User: The target is a MarR family transcriptional regulator from Lactobacillaceae, and the binder is an antibody Fv.

Target sequence: MSTTNTCSKLFKAVLTDRLKDVGVTYNTWISLYFINSHDIISQNNLAKLVGITGPSMVKIVQRLDDEGLIYQQQDSKDHRKKLISLTEDGIKKYNEILSIVIEYQKTMTKGLSQKELDIVANVFDKMIRNAKKALS

Starting Fv: VH: EVQLVQSGAEVKKPGESLKISCKGSGYDSTYSIIGWVRQMPGKGLEWMGDILFYNSNVYYSEKFKVQVTISADKSISTAYLQWSSLKASDTAMYYCARTHPGNSIYYDYWGQGTLVTVSS VL: DIVMTQTPLSLSVTPGQPASISCRSSQSLLTSNGRNLLHWYLQKPGQSPQLLIYEASNRYEGVPDRFSGSGSGTDFTLKISRVEAEDVGVYYCMQSTFLPPTFGQGTKVEIK

Predicted complex (target, then binder):
């Protein structure tokens, strides 16, 4: 378990460092990733997926909006539900950052076979399911 | 200069299929968002849906979600609006429009419109 | 869905005189960022819509300064300080604060 924690912390640190070169924080990148993959997402769900507080997500959303990278709409049936999607400029920015992230992933997985990566993914999936069951 | 050029007017019978097009030029369409708007004869404007060219994902109006298919061919900067089985009530003018690239959701450029007439 | 109500539905104006069109929304269009995502379009006879005003009060590039937009929340106004022959057509407001976006029913402007 200490090895898993060390790996996670170091992977985050390397990515954070690479993202500084383009002026993007770790949580901002993860936010863009989830907005892109869901096409349209509520601010509350985005905060849950990124794993940060609601107030922290408000700051990220405000920054992205100020930069013209997202637009915010309200659901006409539930006016408290703030919906977030990428603008054209936001999609361009996401793809520019993605190329950096792809090179980062290659570096982090250098020397690993596909079989090794598949085993690791399966091990983590099982451990995550066990942890979720213990917390319920 | 930004242009959206739509396919020509169509006269169809109920039950026939139809696919109309909207070709963009004068801008990079790779990440563009194109909307479709219906105008029934003598009526106002109705939003039908928006398509994101990058991944071909579509946000449909609930009213039109099962009535039409919106798609794109990125290689020729073209969006499409398609019916599998036309009804007389589909008689209308159909516009495509480009969503402003920034964080304000409005259409800055419009196609010339495609008149679709469906009669028995 | 958010209902956009325009008044009047029809306007007959003497050339050179002012015109005013009202647009009311069933809900406030003011975002948490203090922006009103309310836009105005003109559809001239036989033409597609064209953008006049975005975000309540901003004139789009190339739009004459005789056009002005104002309002906030639920009540918005488009003003034409001196109507010209080329201003004839149907004016639509559109809101994009809420999904789905919705249009007003239109205001037809004619010259007497």
């Amino acid at each position: 378990m200490s090895t898993t924690n060390t790996c996670s912390k170091l992977f985050k640190a390397v990515l954070t460092d690479r993202l500084k070169d383009v002026g993007v924080t770790y949580n901002t990148w993860i936010s863009l990733y989830f907005i892109n993959s869901h096409d349209i997402i509520s601010q509350n769900n985005l905060a849950k997926l990124v794993g940060i507080t609601g107030p922290s997500m408000v700051k990220i959303v405000q920054r992205l909006d100020d930069e013209g990278l997202i637009y915010q709409q309200q659901d006409s049936k539930d006016h408290r539900k703030k919906l977030i999607s990428l603008t054209e400029d936001g999609i361009k920015k996401y793809n520019e950052i993605l190329s950096i992230v792809i090179e980062y992933q290659k570096t982090m997985t250098k020397g690993l076979s596909q079989k090794e990566l598949d085993i690791v993914a399966n091990v983590f999936d099982k451990m995550i399911r066990n942890a979720k069951k213990a917390l319920s | 200069e930004v242009q959206l050029v739509q396919s020509g007017a169509e006269v169809k019978k109920p039950g026939e299929s139809l696919k109309i097009s909207c070709k963009g030029s004068g801008y990079d369409s790779t990440y563009s968002i194109i909307g479709w708007v219906r105008q029934m004869p003598g009526k106002g404007l109705e939003w039908m849906g928006d398509i994101l060219f990058y991944n071909s994902n579509v946000y449909y109006s609930e009213k039109f979600k099962v009535q039409v298919t919106i798609s794109a061919d990125k290689s020729i900067s073209t969006a499409y609006l398609q019916w599998s089985s036309l009804k007389a009530s589909d008689t209308a003018m159909y516009y495509c429009a480009r969503t402003h690239p920034g964080n304000s959701i409005y259409y800055d450029y419009w196609g010339q419109g495609t008149l679709v007439t469906v009669s028995s | 869905d958010i209902v956009m109500t325009q008044t009047p539905l029809s306007l007959s104006v003497t050339p050179g005189q002012p015109a005013s069109i009202s647009c009311r929304s069933s809900q406030s269009l003011l975002t948490s960022n203090g922006r009103n995502l309310l836009h105005w379009y003109l559809q001239k006879p036989g033409q597609s819509p064209q953008l006049l005003i975005y975000e309540a009060s901003n004139r789009y590039e190339g739009v004459p300064d005789r056009f002005s937009g104002s309002g906030s929340g639920t009540d918005f106004t488009l003003k034409i300080s001196r109507v010209e022959a080329e201003d004839v057509g149907v004016y639509y407001c559109m809101q994009s604060t809420f999904l789905p976006p919705t249009f007003g029913q239109g205001t037809k402007v004619e010259i007497k």

Where is the binding site?

Model: It spans the target's strands around Y71 and Q73, the helices bearing D65 and E88 to N95, and the loops at D39 and S76. The heavy chain covers D39, Y71 and the E88 helix, the light chain lies along Q73 to H79, and both reach D65.

Binder residues are labelled heavy or light, and numbering is sequential along each chain. The structures are computed rather than measured, so every effect on binding is a prediction too. Each candidate is compared with the reference, the best design so far.

User: What happens to binding if we go with heavy N103S?

Model: Predicted binding is roughly unchanged. In CDR-H3, the asparagine hydrogen bonds to target D65, including its backbone, and rests against G68. The shorter serine only grazes target Y71 and T87, so those contacts seem dispensable here. The starting design remains the reference.

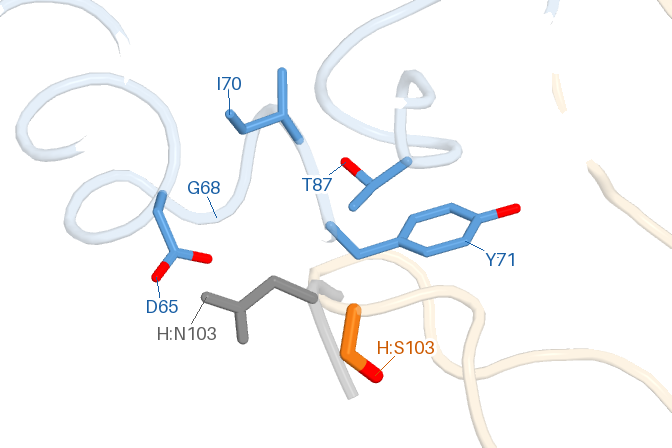
Heavy N103S near target D65, G68 and Y71, with the old side chain gray, the new one orange and target residues blue. Here and below, any dashes link polar atoms that lie close in one sampled model; only those that persist from model to model count as bonds in the text.

User: Should light L99I be considered a gain-of-binding variant?

Model: No, it is predicted to be neutral and is not kept. This CDR-L3 residue loses contact with target L83 but still packs against Q73 and makes backbone hydrogen bonds to Q74 and S76. Preserving that backbone pairing probably makes the swap tolerable.

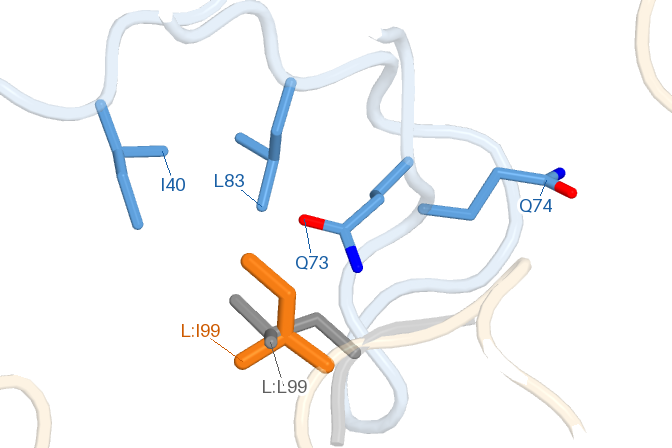
Light L99I beside target Q73, Q74 and L83.

User: What does heavy S32H/light Q27S do to affinity?

Model: It leaves predicted affinity about where it is. In CDR-H1, histidine packs against and hydrogen bonds to target E88, which serine hardly reaches. In CDR-L1, shortening the glutamine gives up packing on target H79. Gain and loss may cancel, or both may be minor. The reference stays.

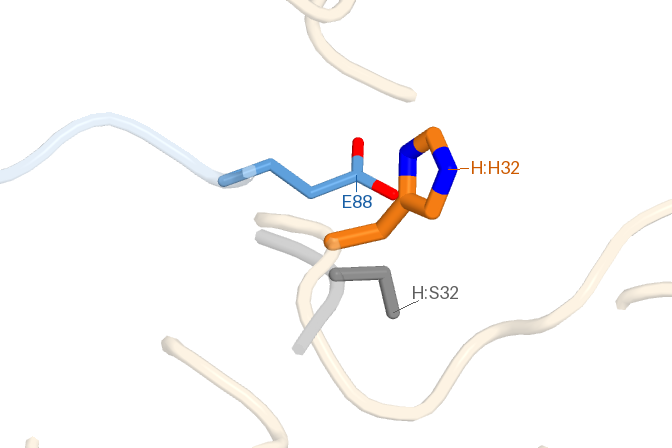
Heavy S32H beside target E88.

User: Does heavy S32Y cost us anything in binding?

Model: Yes, predicted binding falls, so serine stays. It only brushes target E88, and with tyrosine the complex cannot be placed reliably. The large, rigid ring may not fit, but there are no dependable contacts to confirm that.

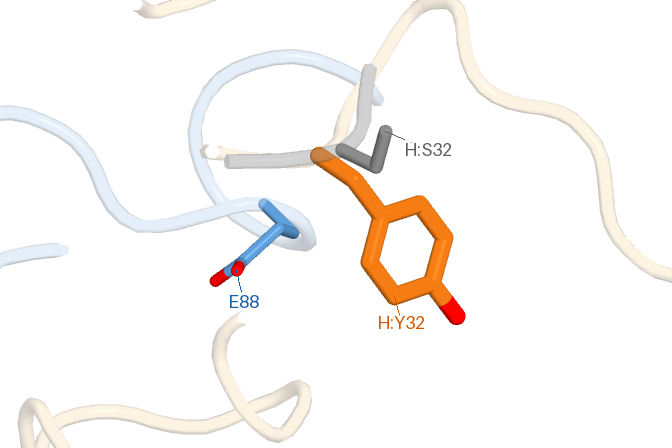
Heavy S32Y near target E88.

User: What happens if we go with light T97S?

Model: Very little, by prediction, and threonine stays. Either residue at this CDR-L3 position hydrogen bonds to target Q74 backbone to backbone, which presumably has no need of threonine's methyl group.

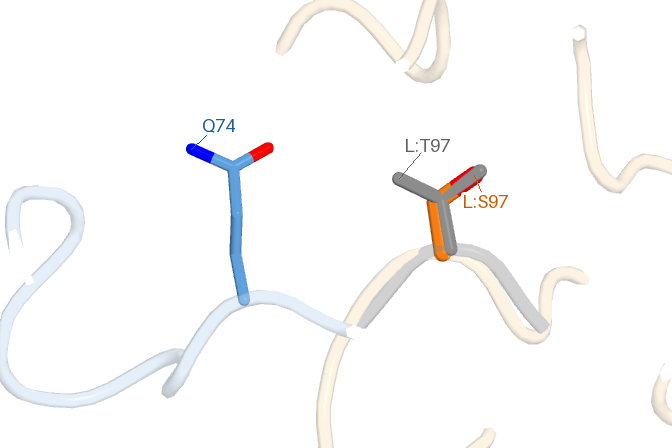
Light T97S beside target Q74.

User: Is heavy I33V/light L99E a gain-of-binding variant?

Model: No, it is predicted to lose binding and is dropped. In the reference, heavy I33 skims target Y71, L86 and E88, while light L99 packs against target Q73 and L83. The candidate has no trustworthy bound structure. Putting a charge in leucine's packing site could be costly, but the mutations' effects cannot be separated.

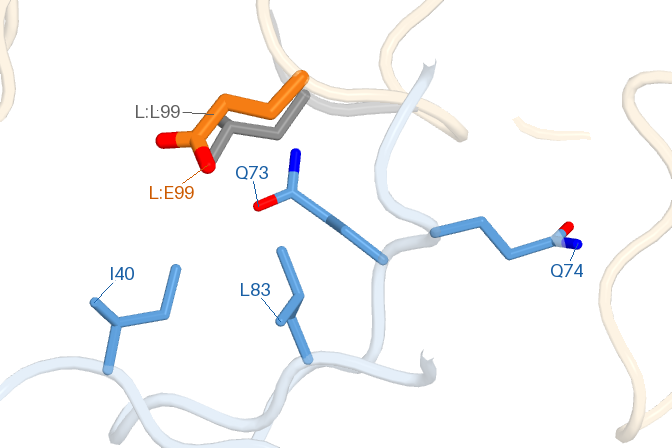
Light L99E, laid onto the reference's pose, near target Q73, Q74 and L83.

User: What does light F98S do to affinity?

Model: It reduces predicted affinity. The CDR-L3 phenylalanine lies against target Q74, S76 and H79, a surface that small, polar serine probably cannot cover. That is inferred from the old contacts, since the candidate's placement is uncertain. Phenylalanine stays.

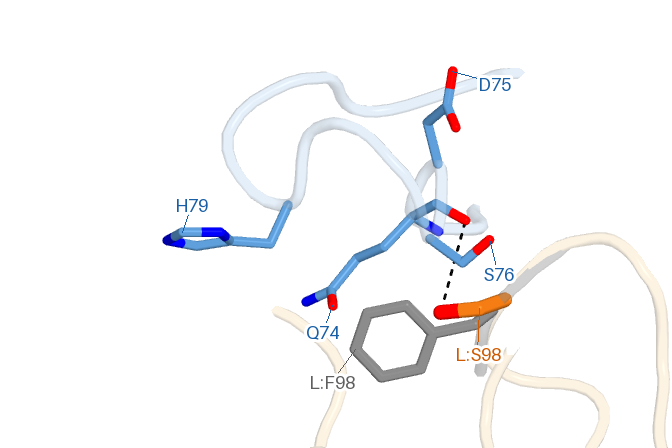
Light F98S near target Q74, S76 and H79.

User: Does heavy I105Y cost us any binding?

Model: No, it brings a large predicted gain and becomes the reference. Like isoleucine, this CDR-H3 tyrosine packs against target Y71 and Q73. Nearby, the heavy P101 backbone gains a hydrogen bond to target T87, and heavy N103 gains one to the target I70 backbone, though heavy Y59 loses packing on target D39. The broader aromatic side chain may seat the whole loop better.

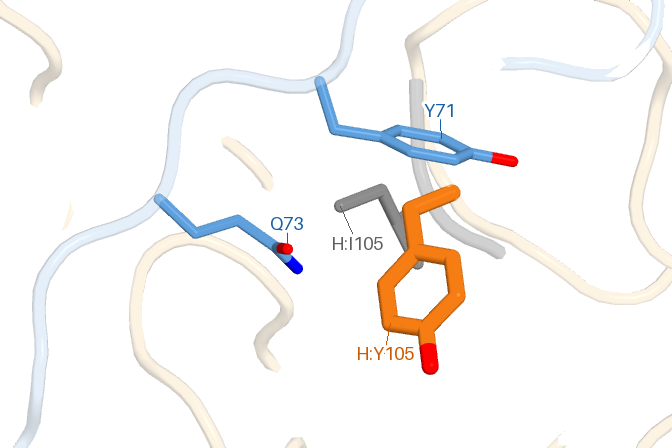
Heavy I105Y beside target Y71 and Q73.

User: What happens to binding with heavy Y31R?

Model: It is predicted to get much weaker, so tyrosine stays. The CDR-H1 ring lies on target I91, K92 and N95. Arginine loses the N95 contact and brings a positive charge near K92. CDR-H3 also loses hydrogen bonds to target I70, T87 and D89, suggesting that the ring helps position the neighbouring loop.

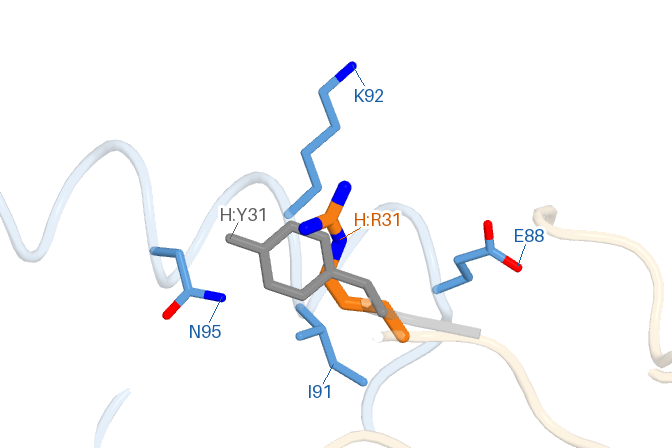
Heavy Y31R beside target I91, K92 and N95.

User: Should heavy N57F count as a gain-of-binding variant?

Model: Yes, it gains predicted binding and joins heavy I105Y in the reference. This CDR-H2 position gives up its hydrogen bond to target D39 but still packs there, and heavy P101 adds a backbone hydrogen bond with target E88. A ring's broad surface may be worth more here than a polar bond that competes with water.

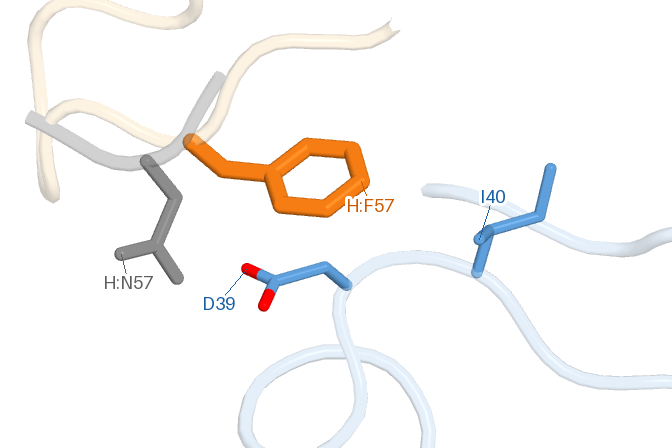
Heavy N57F beside target D39 and I40.

User: What does heavy D28T do to affinity?

Model: It leaves computed affinity essentially alone and is not adopted. Both residues at this CDR-H1 position scarcely reach target E88, probably too peripheral a contact for removing the charge to matter.

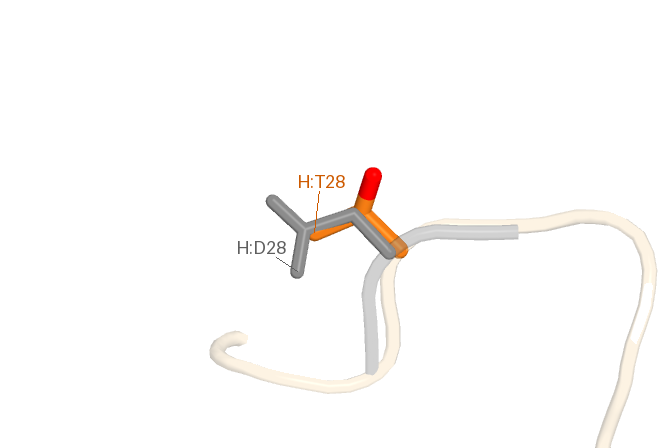
Heavy D28T, with no target residue close enough to be drawn.

User: Does heavy S32R/light L99V cost us anything?

Model: Yes, predicted binding drops, and neither is kept. Heavy R32 forms a salt bridge with target E88, which serine only brushes. Light V99 keeps its backbone bonds but loses target L83, and heavy P101 loses hydrogen bonds to target T87 and E88. Neither mutation can be blamed alone, but a new salt bridge does not guarantee a net gain.

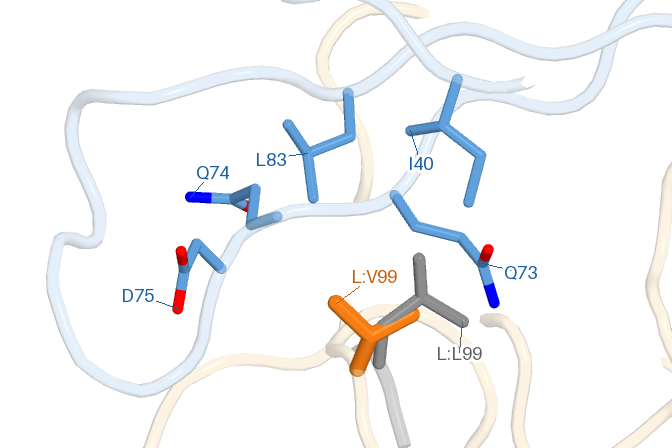
Light L99V beside target Q73, Q74 and L83.

User: What happens if we go with heavy I33R/N103S?

Model: Predicted binding improves, and both mutations enter the reference. Heavy R33 keeps isoleucine's packing on target Y71 and adds a hydrogen bond to the L86 backbone. Heavy S103 gives up asparagine's bond to the target D65 side chain, keeps those to the D65 and I70 backbone, and adds one to the L69 backbone. Light S32 also gains a bond to target Q72.

Heavy N103S alone is neutral in the starting design, where it makes little contact, so its fit seems to depend on its surroundings. Neither mutation is isolated in this background, so the credit goes to the pair.

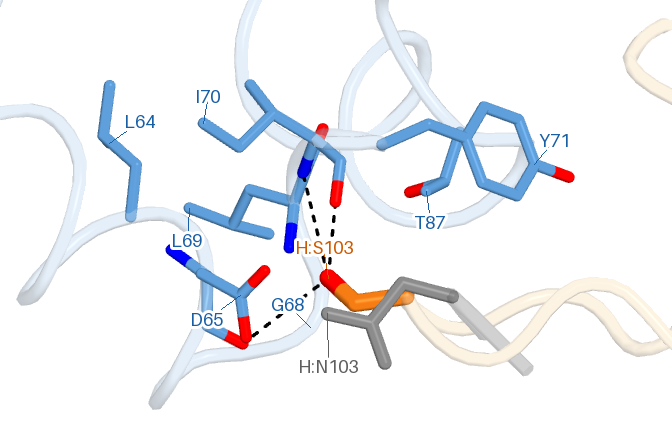
Heavy N103S among target D65, G68, L69 and I70.

User: Is heavy S103L a gain-of-binding variant?

Model: No, it loses a great deal of predicted binding, so serine stays. Leucine has no hydroxyl to bond with the backbone of target D65, L69 and I70, and only grazes G68 and I70. Light S32 and light N33 also lose their bonds to target Q72. A bulky nonpolar group seems ill suited to this backbone-lined niche.

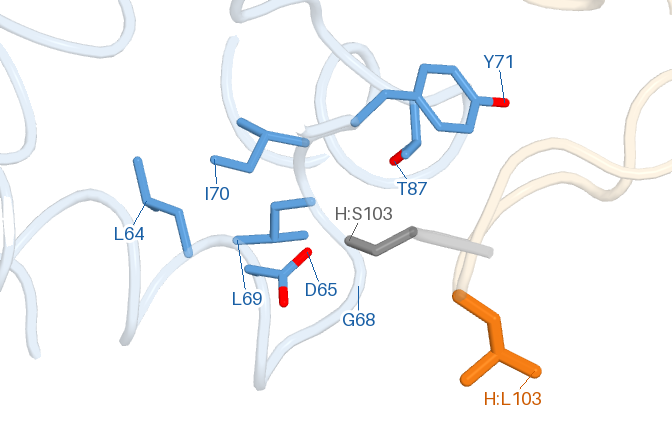
Heavy S103L among target D65, G68, L69 and I70.

User: What does heavy Y31I/S104T do to affinity?

Model: It sharply reduces predicted affinity, and the reference stands. Heavy I31 still packs against target E88, I91 and K92, and heavy T104, like serine, just brushes target Y71. Those direct contacts do not explain the drop. Elsewhere, hydrogen bonds from heavy R33 to target L86 and heavy P101 to target T87 disappear, suggesting a shift that either mutation could cause.

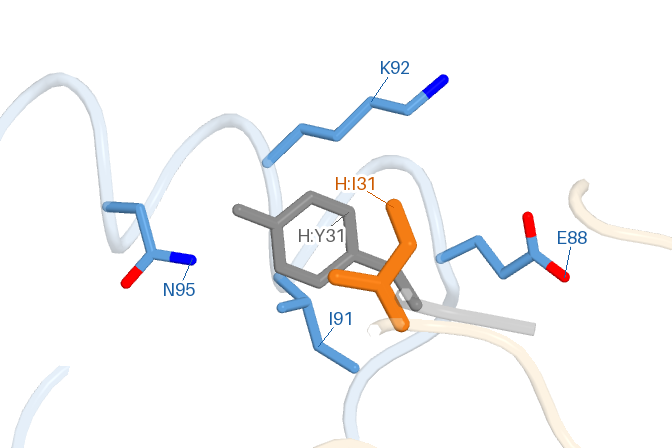
Heavy Y31I beside target E88, I91 and K92.

User: Does heavy Y31D/Y105S cost us binding?

Model: Yes, the predicted loss is large, and both tyrosines stay. The candidate removes the rings lying on the target's I91 helix and on Y71, and no reliable bound arrangement emerges. Lost packing and an aspartate near target E88 are plausible causes, though their shares are unknown.

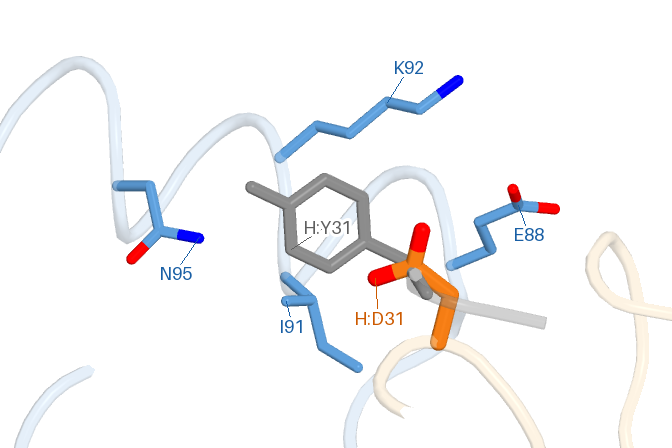
Heavy Y31D near target E88, I91 and K92.

User: What happens to binding with heavy G102Y/S103Y?

Model: It is predicted to get far weaker, and the pair is dropped. Heavy Y102 packs against target D89, which glycine only skims, but heavy Y103 loses serine's bonds to the target backbone and hardly meets D65 and G68. Hydrogen bonds to target Q62, Q72 and T87 go too. The loop tip may lack room for this much bulk, although neither ring is tested alone.

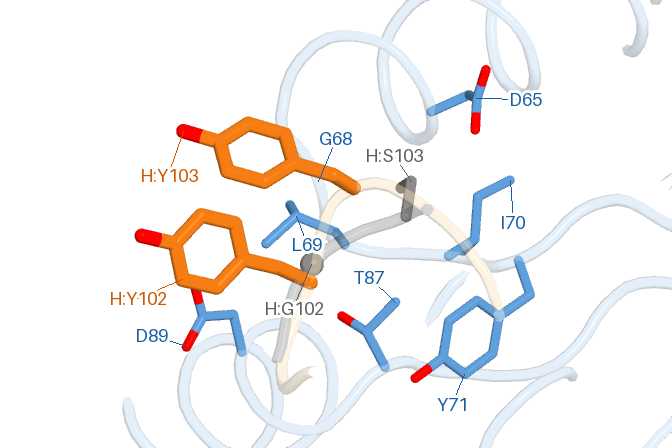
Heavy G102Y/S103Y near target D65, G68, T87 and D89.

User: Which design is best overall?

Model: The one carrying heavy I33R/N57F/N103S/I105Y with the light chain unchanged. It is predicted to bind far better than the start, and its interface is modelled with confidence.

Its sequence: VH: EVQLVQSGAEVKKPGESLKISCKGSGYDSTYSRIGWVRQMPGKGLEWMGDILFYNSFVYYSEKFKVQVTISADKSISTAYLQWSSLKASDTAMYYCARTHPGSSYYYDYWGQGTLVTVSS VL: DIVMTQTPLSLSVTPGQPASISCRSSQSLLTSNGRNLLHWYLQKPGQSPQLLIYEASNRYEGVPDRFSGSGSGTDFTLKISRVEAEDVGVYYCMQSTFLPPTFGQGTKVEIK

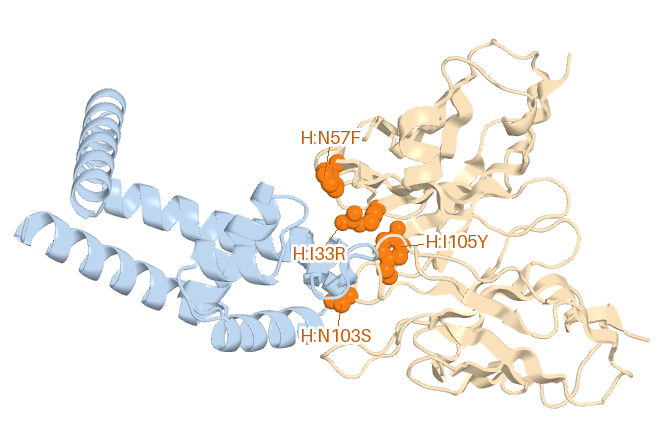
The whole final complex, with the target pale blue, the binder pale orange and side chains that differ from the start as orange spheres.

User: What does this target want from a binder?

Model: The predictions favor aromatic side chains at separate patches: heavy Y105 on target Y71, heavy Y31 on target E88, I91 and K92, heavy F57 on target D39 and I40, and light F98 on target Q74, S76 and H79. They also favor hydrogen bond donors that reach the target's backbone, with small heavy S103 at target D65, L69 and I70, paired with long heavy R33 at target L86. Light T97 and light L99 bond through their own backbones and each tolerates a conservative swap.

The predictions disfavor replacing the rings at heavy Y31 or light F98, putting tyrosine at heavy position 32, and crowding heavy position 103 with bulky residues. A negative charge at light position 99 is suspect, though seen only in a pair. Judge any new contact by the whole interface, because predicted losses often coincide with CDR-H3 losing its hydrogen bonds around target T87.